Engineer: The binder covers a stretch of largely nonpolar strands, edged by loops and charged side chains, on a DUF4397 domain-containing protein from Actinomycetota.

The target is: MTVHDPEDSPAPLPDGSYDVFVVNADDLPTAGGSTTALDLTIVSGEHRAETFALTAPVRLGEPTDLIGLPATLTIDAGAPSVRIDR

The starting antibody Fv is: VH: QVQLVQSGGEVKKPGASVKVSCKASGYTFTDYRISWVRQAPGQGLEWMGWIYASDGKTNYEQKFQGRVTMTTDTSTGTAYMELRSLTSDDTAVYYCARERVVYDGLFSRYIMDVWGQGTTVTVSS VL: DIQLTQSPDSLAVSLGERATINCKSSQSNDPDKIVFPSIAWYQQKPGQPPKLLIYWDSTRFSGVPDRFSGSGSGTDFTLTISSLQAEDVAVYYCQQQPRRYYTFGGGTKVDIK

A model of the two together, with the target as the first chain:
Amino acid sequence: MTVHDPEDSPAPLPDGSYDVFVVNADDLPTAGGSTTALDLTIVSGEHRAETFALTAPVRLGEPTDLIGLPATLTIDAGAPSVRIDR
Amino acid sequence: QVQLVQSGGEVKKPGASVKVSCKASGYTFTDYRISWVRQAPGQGLEWMGWIYASDGKTNYEQKFQGRVTMTTDTSTGTAYMELRSLTSDDTAVYYCARERVVYDGLFSRYIMDVWGQGTTVTVSS
Amino acid sequence: DIQLTQSPDSLAVSLGERATINCKSSQSNDPDKIVFPSIAWYQQKPGQPPKLLIYWDSTRFSGVPDRFSGSGSGTDFTLTISSLQAEDVAVYYCQQQPRRYYTFGGGTKVDIK
Repeated sequence: MTVHDPEDSPAPLPDGSYDVFVVNADDLPTAGGSTTALDLTIVSGEHRAETFALTAPVRLGEPTDLIGLPATLTIDAGAPSVRIDR
Repeated sequence: QVQLVQSGGEVKKPGASVKVSCKASGYTFTDYRISWVRQAPGQGLEWMGWIYASDGKTNYEQKFQGRVTMTTDTSTGTAYMELRSLTSDDTAVYYCARERVVYDGLFSRYIMDVWGQGTTVTVSS
Repeated sequence: DIQLTQSPDSLAVSLGERATINCKSSQSNDPDKIVFPSIAWYQQKPGQPPKLLIYWDSTRFSGVPDRFSGSGSGTDFTLTISSLQAEDVAVYYCQQQPRRYYTFGGGTKVDIK
């Protein structure tokens, strides 16, 4: 995960809600258990087709059951959260 | 050189108010927000809230909602934090800190990259 | 609210040895909402304000010596000082910004053994 100075960075997502879907999911082991790496893509608006990665702090179920699911990305003060539609 | 210089220490009685100033220099004051963080003797750091210097919008930690008022004076580049209805539990060093945005792709976070020297407020009867 | 738990509360480490500080982020109480922790680490020496060391879990802030490293993911995060120096005696705080609010860990005091 690379962090850039404002001068070098692309524009971040404004605060709000974005429709996304799970492109890929993988289990990642940690010392405290398993986490889930998610690859997501935005499905509409100015940022349509933009892809990004987030790692959930818990196991979200079988990776193959997650791929293709719709979700909502919410940006609040720059911070992401995701609600997966099951 | 980015710098935050705070007002001097204060001794207050219970029930009074205190207003701490934080003078910014070395950067464009209205481009950043200012957080206030306090630290009681022998205790950890406690975030109180932030203010956007550009428009005065605030976000206060729930514990302080109703007792704290944060303001700015953009003509002097100064942030203020006023805490009302003081009790002995409010005895602490009060810090201001500049928040800067850092980015990673589509996401951002704020970091407190420059801190003031701290202002000791003592509340005693 | 998401809470940060640091361990240990204090440790004593010989000069030149490794110091390891742990920070654990609690989970959201909303079972349908996944949040993504991002940890910053601050150093505070006696009588001084805190200084930023690490942000985004593992990115060193400008001017921070490379003996300081951050690691971890999920809910478990670690600050490591690979070879403790005398000037590293301080209290270390982890910090998280889950939304609009900041949460600091309780601090870990590092002393020379």

Analyst: Every structure and outcome here reflects a computed view of the interface, not a lab measurement. Numbering runs sequentially along each chain. Binder residues are marked heavy or light, and all others are the target's.

Engineer: Heavy Asp104 rests against target Met1, while light Val35 grazes Pro57 and Ser81. Does heavy D104W with light V35R compromise binding relative to the start?

Analyst: Yes, it is predicted to, so the start remains the current lead. No reliable pose emerges to show which substitution is responsible.

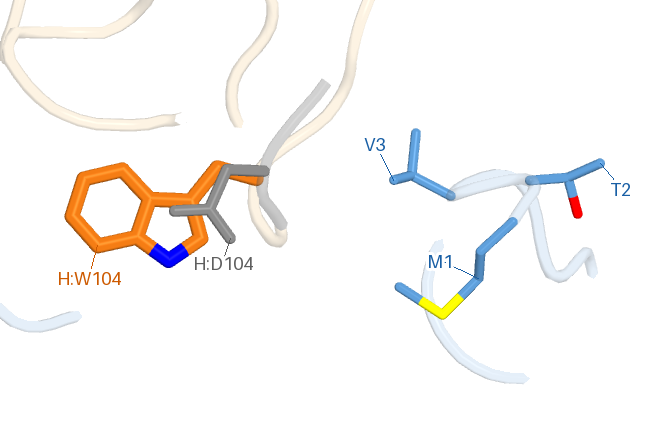
Heavy D104W beside Met1, Thr2 and Val3, with the old side chain gray, the new one orange and target residues blue. The close-ups each come from a single predicted structure, whose polar contacts are dashed; the text follows the consensus of the predictions, so the two can differ.

Engineer: Light Arg99, in CDR-L3, brushes target Asp76, Ala77 and Ala79. Is the effect of light R99G on affinity positive, negative or null?

Analyst: Strongly positive in the prediction, and this becomes the current lead. Glycine brushes the same residues, so contacts don't explain the gain. Perhaps the loop benefits from less bulk or a freer backbone.

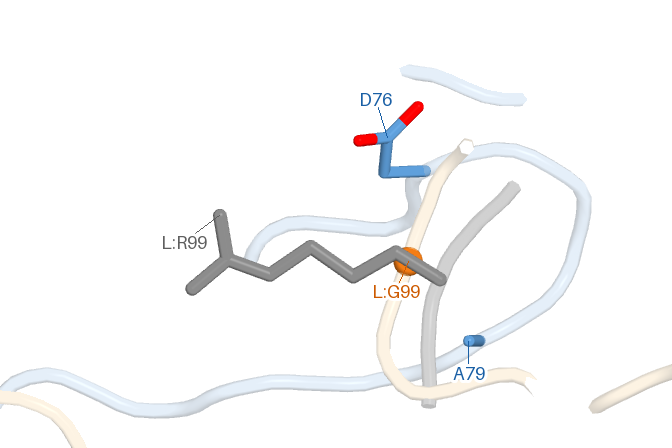
Light R99G near target Asp76 and Ala79.

Engineer: Light Phe36, in CDR-L1, lies across target Leu54, Thr55, Ala56, Pro80, Ser81 and Val82. Light Asp57 has no lasting contact. Does light F36I/D57M leave binding intact?

Analyst: No, predicted binding is severely impaired. The isoleucine touches Phe52, Leu54 and Pro80 and makes a backbone hydrogen bond to Pro80, but covers less of the strands. That lost coverage may be the cause.

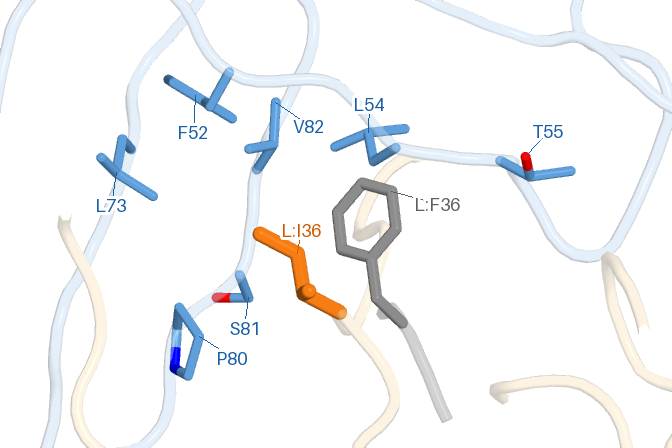
Light F36I among target Phe52, Leu54, Pro80 and Val82.

Engineer: How does light F36I alone, replacing that same ring across the strands, alter the interaction?

Analyst: The modelled interaction is greatly diminished, so this substitution suffices to do harm. Isoleucine holds only Leu54 and Pro80, and neighbouring light Ile34 loses its packing against Val82 and Ile84. A branched side chain probably cannot replace the broad, flat ring.

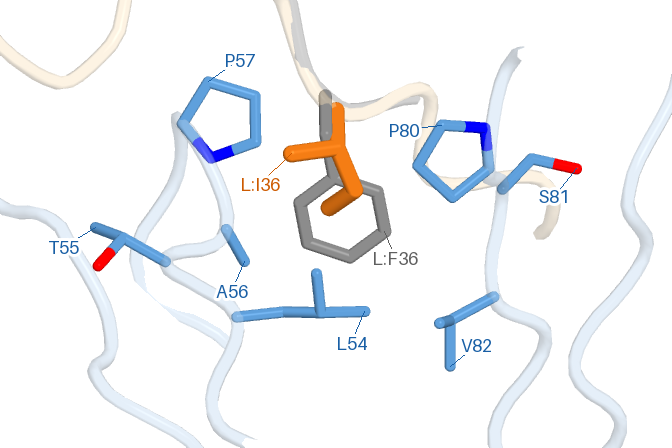
Light F36I with target Leu54 to Pro57 and Pro80 to Val82.

Engineer: Heavy Ala53 makes no stable contact, and light Gln97 just reaches target Ala79. Does heavy A53P with light Q97P compromise binding?

Analyst: Yes, computed binding is weaker. Neither proline contacts the target steadily, and so small a contact change explains little. Either might distort its loop by restricting the backbone.

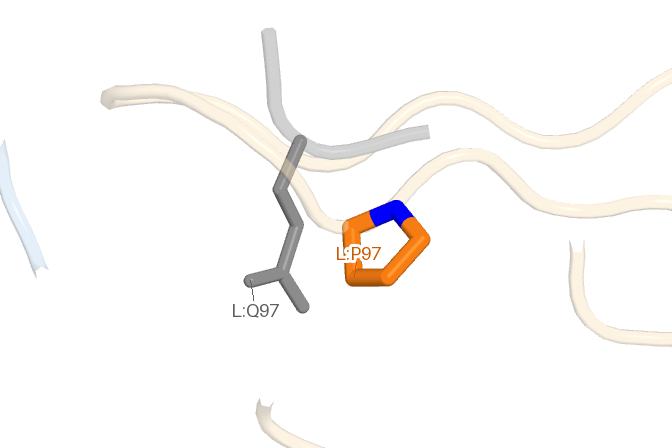
Light Q97P, with no target residue close enough to draw.

Engineer: In CDR-H3, heavy Gly105 skims target Pro10 to Pro12, and heavy Leu106 sits against Pro10, Leu13 and Phe52. Light Gln27 grazes Val58, and light Lys33 leans on Ser81. Is heavy G105A/L106I with light Q27E/K33R positive, negative or null for affinity?

Analyst: Negative, by prediction. Light Arg33 adds a hydrogen bond to Ser81, but heavy Ile106 gives up Pro10 and light Asp32 slips off Arg83. The lost packing may outweigh the new bond, though no substitution is isolated.

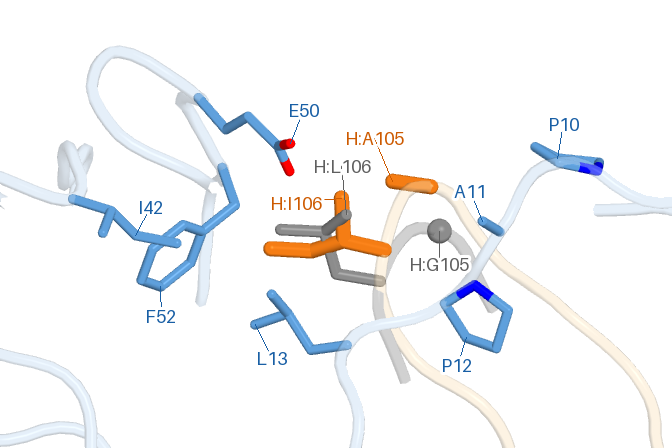
Heavy G105A/L106I near target Pro10 to Leu13, Glu50 and Phe52.

Engineer: Light Asp32 lies against target Arg83. Does light D32N leave binding intact?

Analyst: Yes, predicted binding is essentially untouched, and the current lead stays. Asparagine only skims Val82, Arg83 and Ile84, which suggests the negative charge contributes little here.

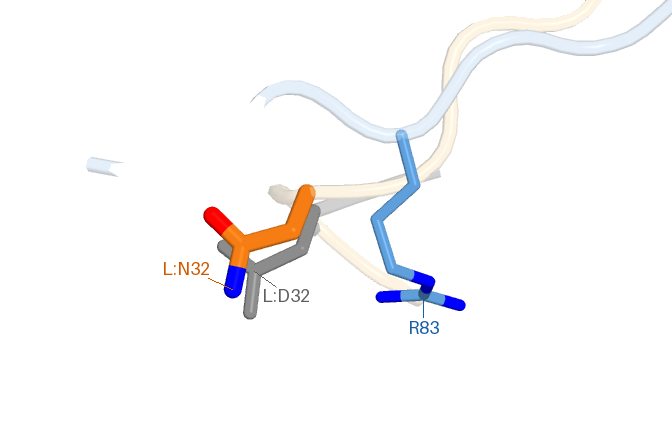
Light D32N beside target Arg83.

Engineer: Light Lys33 contacts target Ser81, and light Pro98 brushes Ala79. How does light K33Q/P98L alter the interaction?

Analyst: It is predicted to diminish. The glutamine hydrogen-bonds to Arg83 instead of resting on Ser81, light Asp32 loses its packing on Arg83, and the leucine finds no steady partner. Either that rearrangement or the loss of a loop-shaping proline could matter.

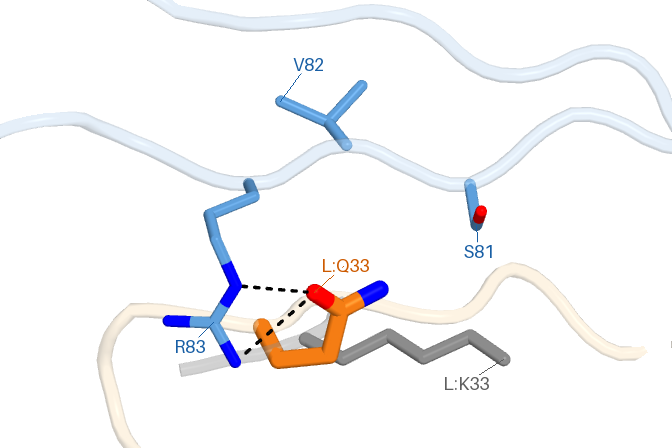
Light K33Q near target Ser81, Val82 and Arg83.

Engineer: In the current lead, heavy Asp104 has no stable contact, and light Gly99 grazes target Asp76, Ala77 and Ala79. Does heavy D104I with light G99S compromise binding?

Analyst: Yes, modelled binding falls. The isoleucine gains no contact, and the serine grazes only Ala79. A preference for glycine would fit, but so would a cost for replacing the aspartate with something nonpolar.

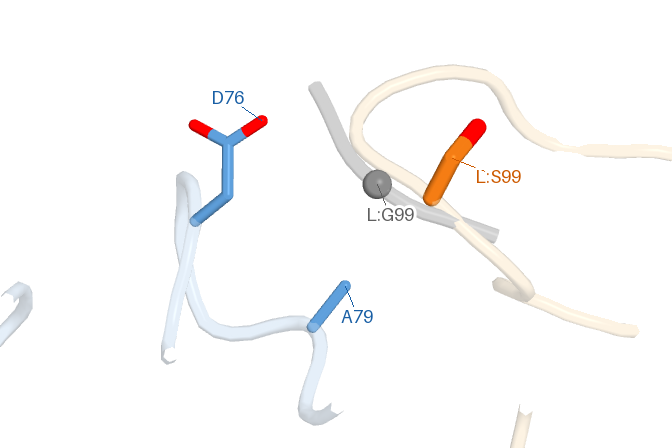
Light G99S near target Asp76 and Ala79.

Engineer: Heavy Phe107 nestles among target Phe52, Leu54, Leu73, Ile75 and Pro80. Light Asp32 meets Arg83, light Trp56 brushes Met1, and light Arg100 lies on Asp76, hydrogen-bonding through its backbone. Is heavy F107Y with light D32Y/W56I/R100D positive, negative or null?

Analyst: Negative for predicted affinity. Heavy Tyr107 loses Phe52 and Leu73, light Tyr32 and light Ile56 contribute little contact, and light Asp100 puts a like charge beside Asp76. Both that repulsion and a hydroxyl in a nonpolar patch are plausible costs.

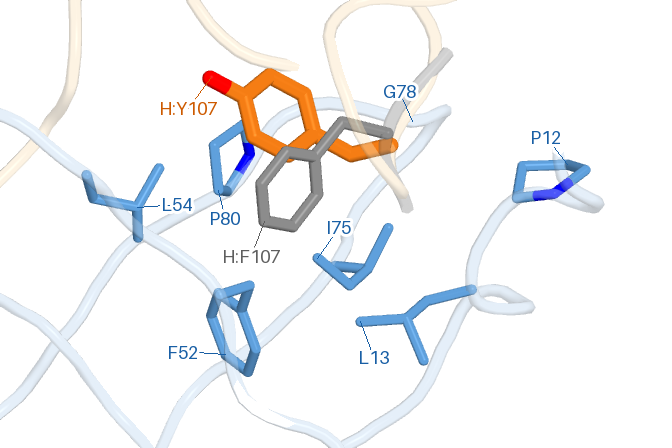
Heavy F107Y among target Phe52, Leu54, Ile75 and Pro80.

Engineer: Heavy Leu106 covers target Pro10, Leu13 and Phe52, and heavy Arg109 engages Gly78 and Ala79. Light Phe36 spans the strands, and light Arg100 holds Asp76. Does heavy L106Q/R109K with light F36S/R100D leave binding intact?

Analyst: No, it is expected to be badly impaired, and no trustworthy pose remains. Stripping nonpolar packing from two loops while reversing a charge is probably too much, but the effects can't be separated.

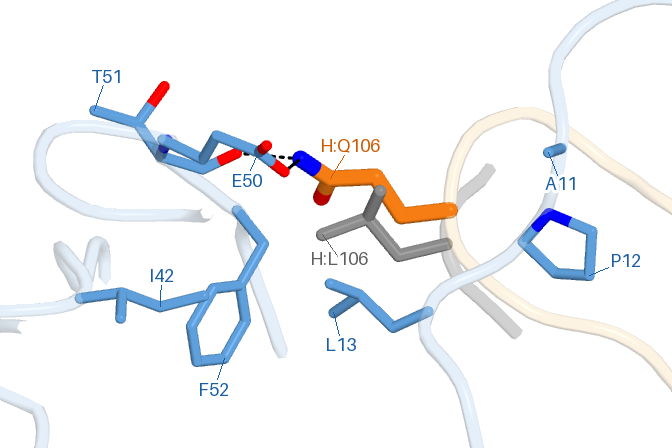
Heavy L106Q near target Leu13, Glu50 and Phe52.

Engineer: Heavy Leu106 has those same partners, and heavy Asp31 has no steady one. Light Asp32 touches target Arg83, and light Lys33 touches Ser81. How does heavy D31S/L106R with light D32N/K33F alter the interaction?

Analyst: The predicted interaction is enhanced, and all four substitutions enter the current lead. Heavy Arg106 keeps Pro10 and Leu13, hydrogen-bonds to the Ala11 backbone and forms a salt bridge with Glu50. Its long stem and charged tip seem suited to this mixed surface.

Light Phe33 covers Ser81 and Arg83, while light Asn32 hydrogen-bonds to Arg86 and pairs backbones with Ile84. Heavy Ser31 remains out of contact. Light D32N was neutral alone, so any benefit from it presumably depends on its companions.

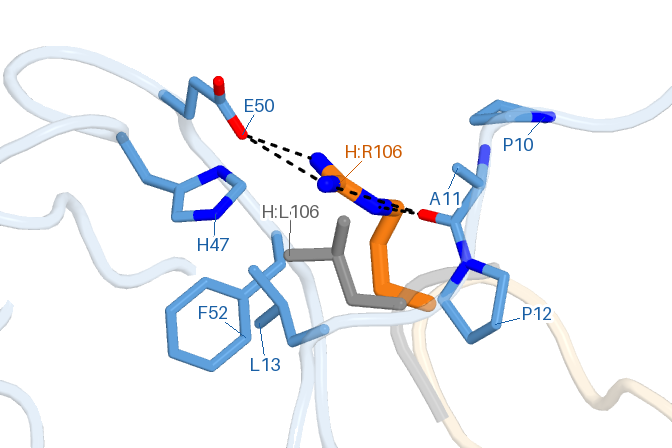
Heavy L106R near target Pro10, Ala11, Leu13 and Glu50.

Engineer: Heavy Arg109 now rests on target Pro80. Light Ile34 meets Ala56, Leu60 and Ile84, light Phe36 spans the strands, and light Gly99 skims Ala79. Does heavy R109S with light I34F/F36Y/G99I compromise binding?

Analyst: Yes, severely in the prediction. Light Phe34 reaches further, including to Leu38 and Leu54, and light Ile99 meets Asp76. However, heavy Ser109 loses contact, and light Tyr36 keeps only Leu54 and Pro80. That shrunken footprint resembles light F36I, making it a likely contributor.

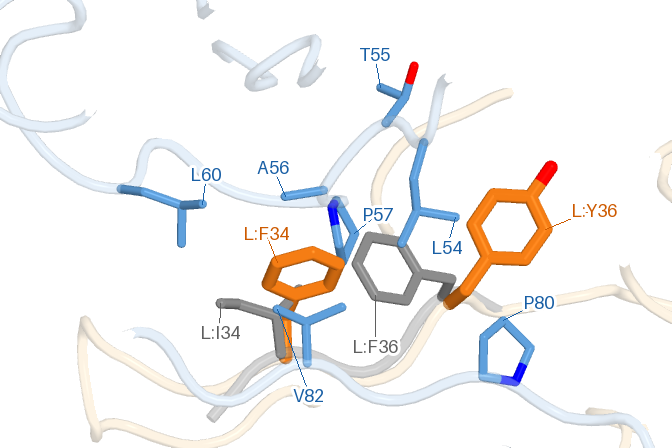
Light I34F/F36Y among target Leu54, Ala56, Leu60, Pro80 and Val82.

Engineer: Heavy Arg33 just reaches target Ala77, and heavy Tyr110 brushes Ala77 and Gly78. Is the effect of heavy R33D/Y110R positive, negative or null?

Analyst: Positive for computed affinity, and both join the current lead. The aspartate has no lasting contact, and the arginine only grazes Ala77. Elsewhere, heavy Trp50 settles on Ala77, heavy Ser108 pairs backbones with Gly78, and heavy Arg109 meets Ala79. The benefit looks indirect, perhaps from better seating against this target turn.

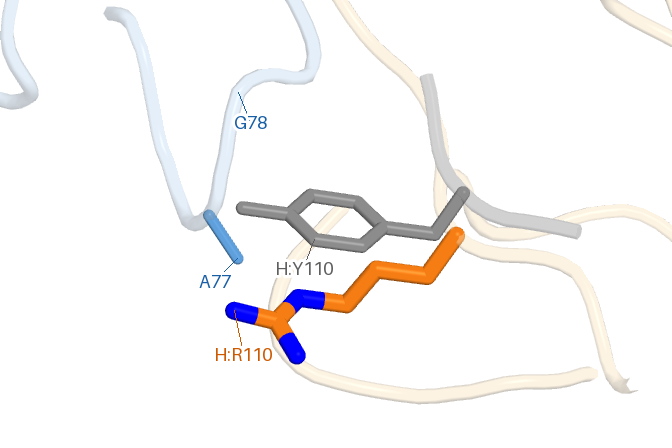
Heavy Y110R near target Ala77 and Gly78.

Engineer: Heavy Phe107 occupies its nonpolar patch, and light Pro31 skims target Leu60 and Arg86. Does heavy F107Y with light P31F leave binding intact?

Analyst: No, predicted binding drops sharply. The tyrosine retains only Ile75 and Pro80, again suggesting the hydroxyl fits poorly. Light Phe31 gains packing on Leu60, Ile84 and Arg86, but light Asn32 loses Arg86, so both substitutions may contribute.

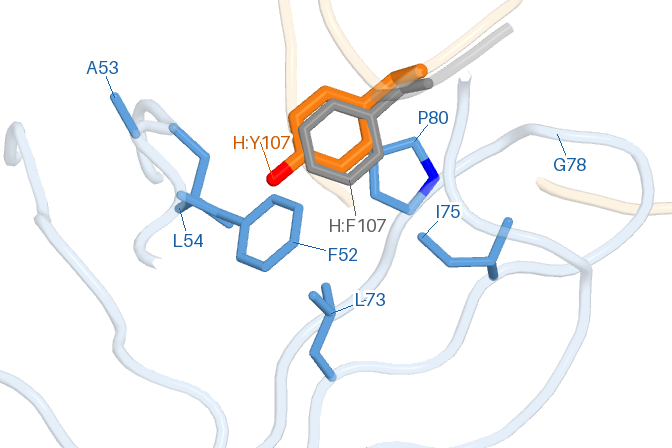
Heavy F107Y among target Phe52, Leu54, Leu73, Ile75 and Pro80.

Engineer: Light Phe33 covers target Ser81 and Arg83, and light Phe36 bridges the Leu54 and Val82 strands. How does light F33Y/F36N alter the interaction?

Analyst: It is greatly diminished in the prediction. The tyrosine keeps both partners, whereas the asparagine holds only Leu54. A small polar group on that nonpolar surface is the likelier cause.

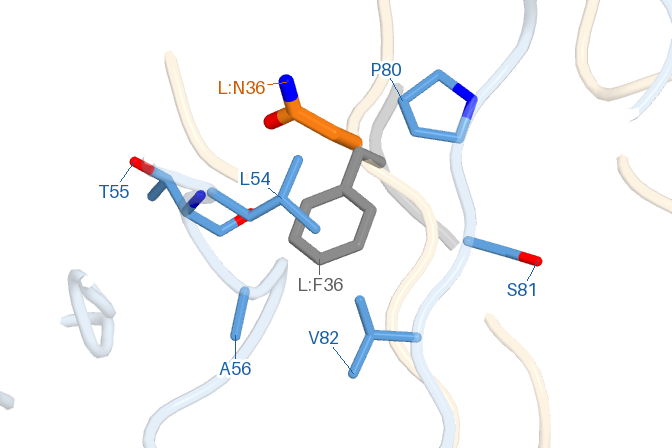
Light F36N with target Leu54 to Ala56 and Pro80 to Val82.

Engineer: Heavy Trp50 rests on target Ala77, and light Phe33 on Ser81 and Arg83. Does heavy W50I with light F33E compromise binding?

Analyst: Yes, modelled binding is weaker. The glutamate forms a salt bridge with Arg83, but the packing from both rings is gone. One probably exposed charge pair may not repay that loss.

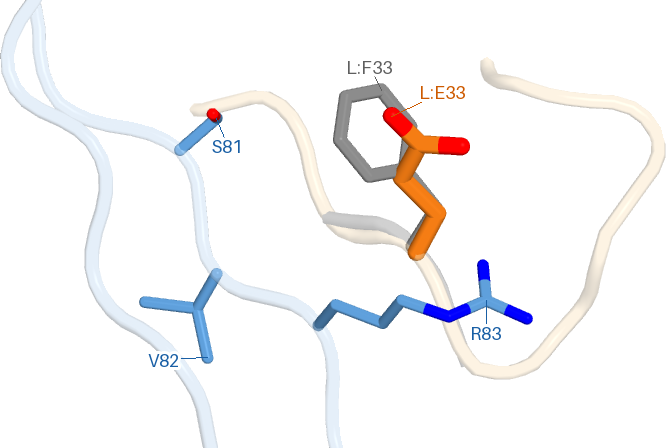
Light F33E near target Ser81, Val82 and Arg83.

Engineer: Which design comes out best overall?

Analyst: The one carrying heavy D31S/R33D/L106R/Y110R and light D32N/K33F/R99G. It has a confidently modelled interface and is predicted to bind far better than the start.

Its sequence is: VH: QVQLVQSGGEVKKPGASVKVSCKASGYTFTSYDISWVRQAPGQGLEWMGWIYASDGKTNYEQKFQGRVTMTTDTSTGTAYMELRSLTSDDTAVYYCARERVVYDGRFSRRIMDVWGQGTTVTVSS VL: DIQLTQSPDSLAVSLGERATINCKSSQSNDPNFIVFPSIAWYQQKPGQPPKLLIYWDSTRFSGVPDRFSGSGSGTDFTLTISSLQAEDVAVYYCQQQPGRYYTFGGGTKVDIK

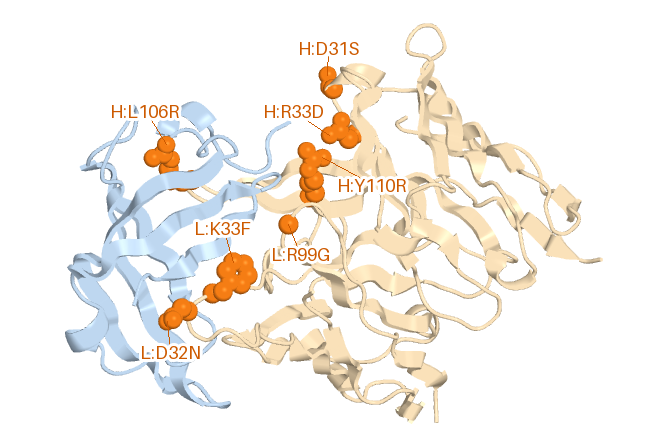
The final complex, with the target pale blue, the binder pale orange and side chains that differ from the start as orange spheres.

Engineer: What does this target want from a binder?

Analyst: The predictions favor two phenylalanines on the nonpolar strands: light Phe36, supported by light Ile34, and heavy Phe107. Every design replacing either fares worse, although only light Phe36 is tested alone.

Around them, the favored design pairs charges: heavy Arg106 with target Glu50, light Asp30 with Arg83, and light Arg100 with Asp76. It also has aromatic packing from light Phe33 and heavy Trp50, and backbone hydrogen bonds to Leu13, Gly78, Val82 and Ile84. Light Gly99 is the only gain traced to a single substitution, while the others, including heavy R33D/Y110R, are supported only as groups.

The predictions argue against shrinking the central rings or adding hydroxyls to them, placing an acid beside target Asp76, and accepting new peripheral contacts at the expense of central packing.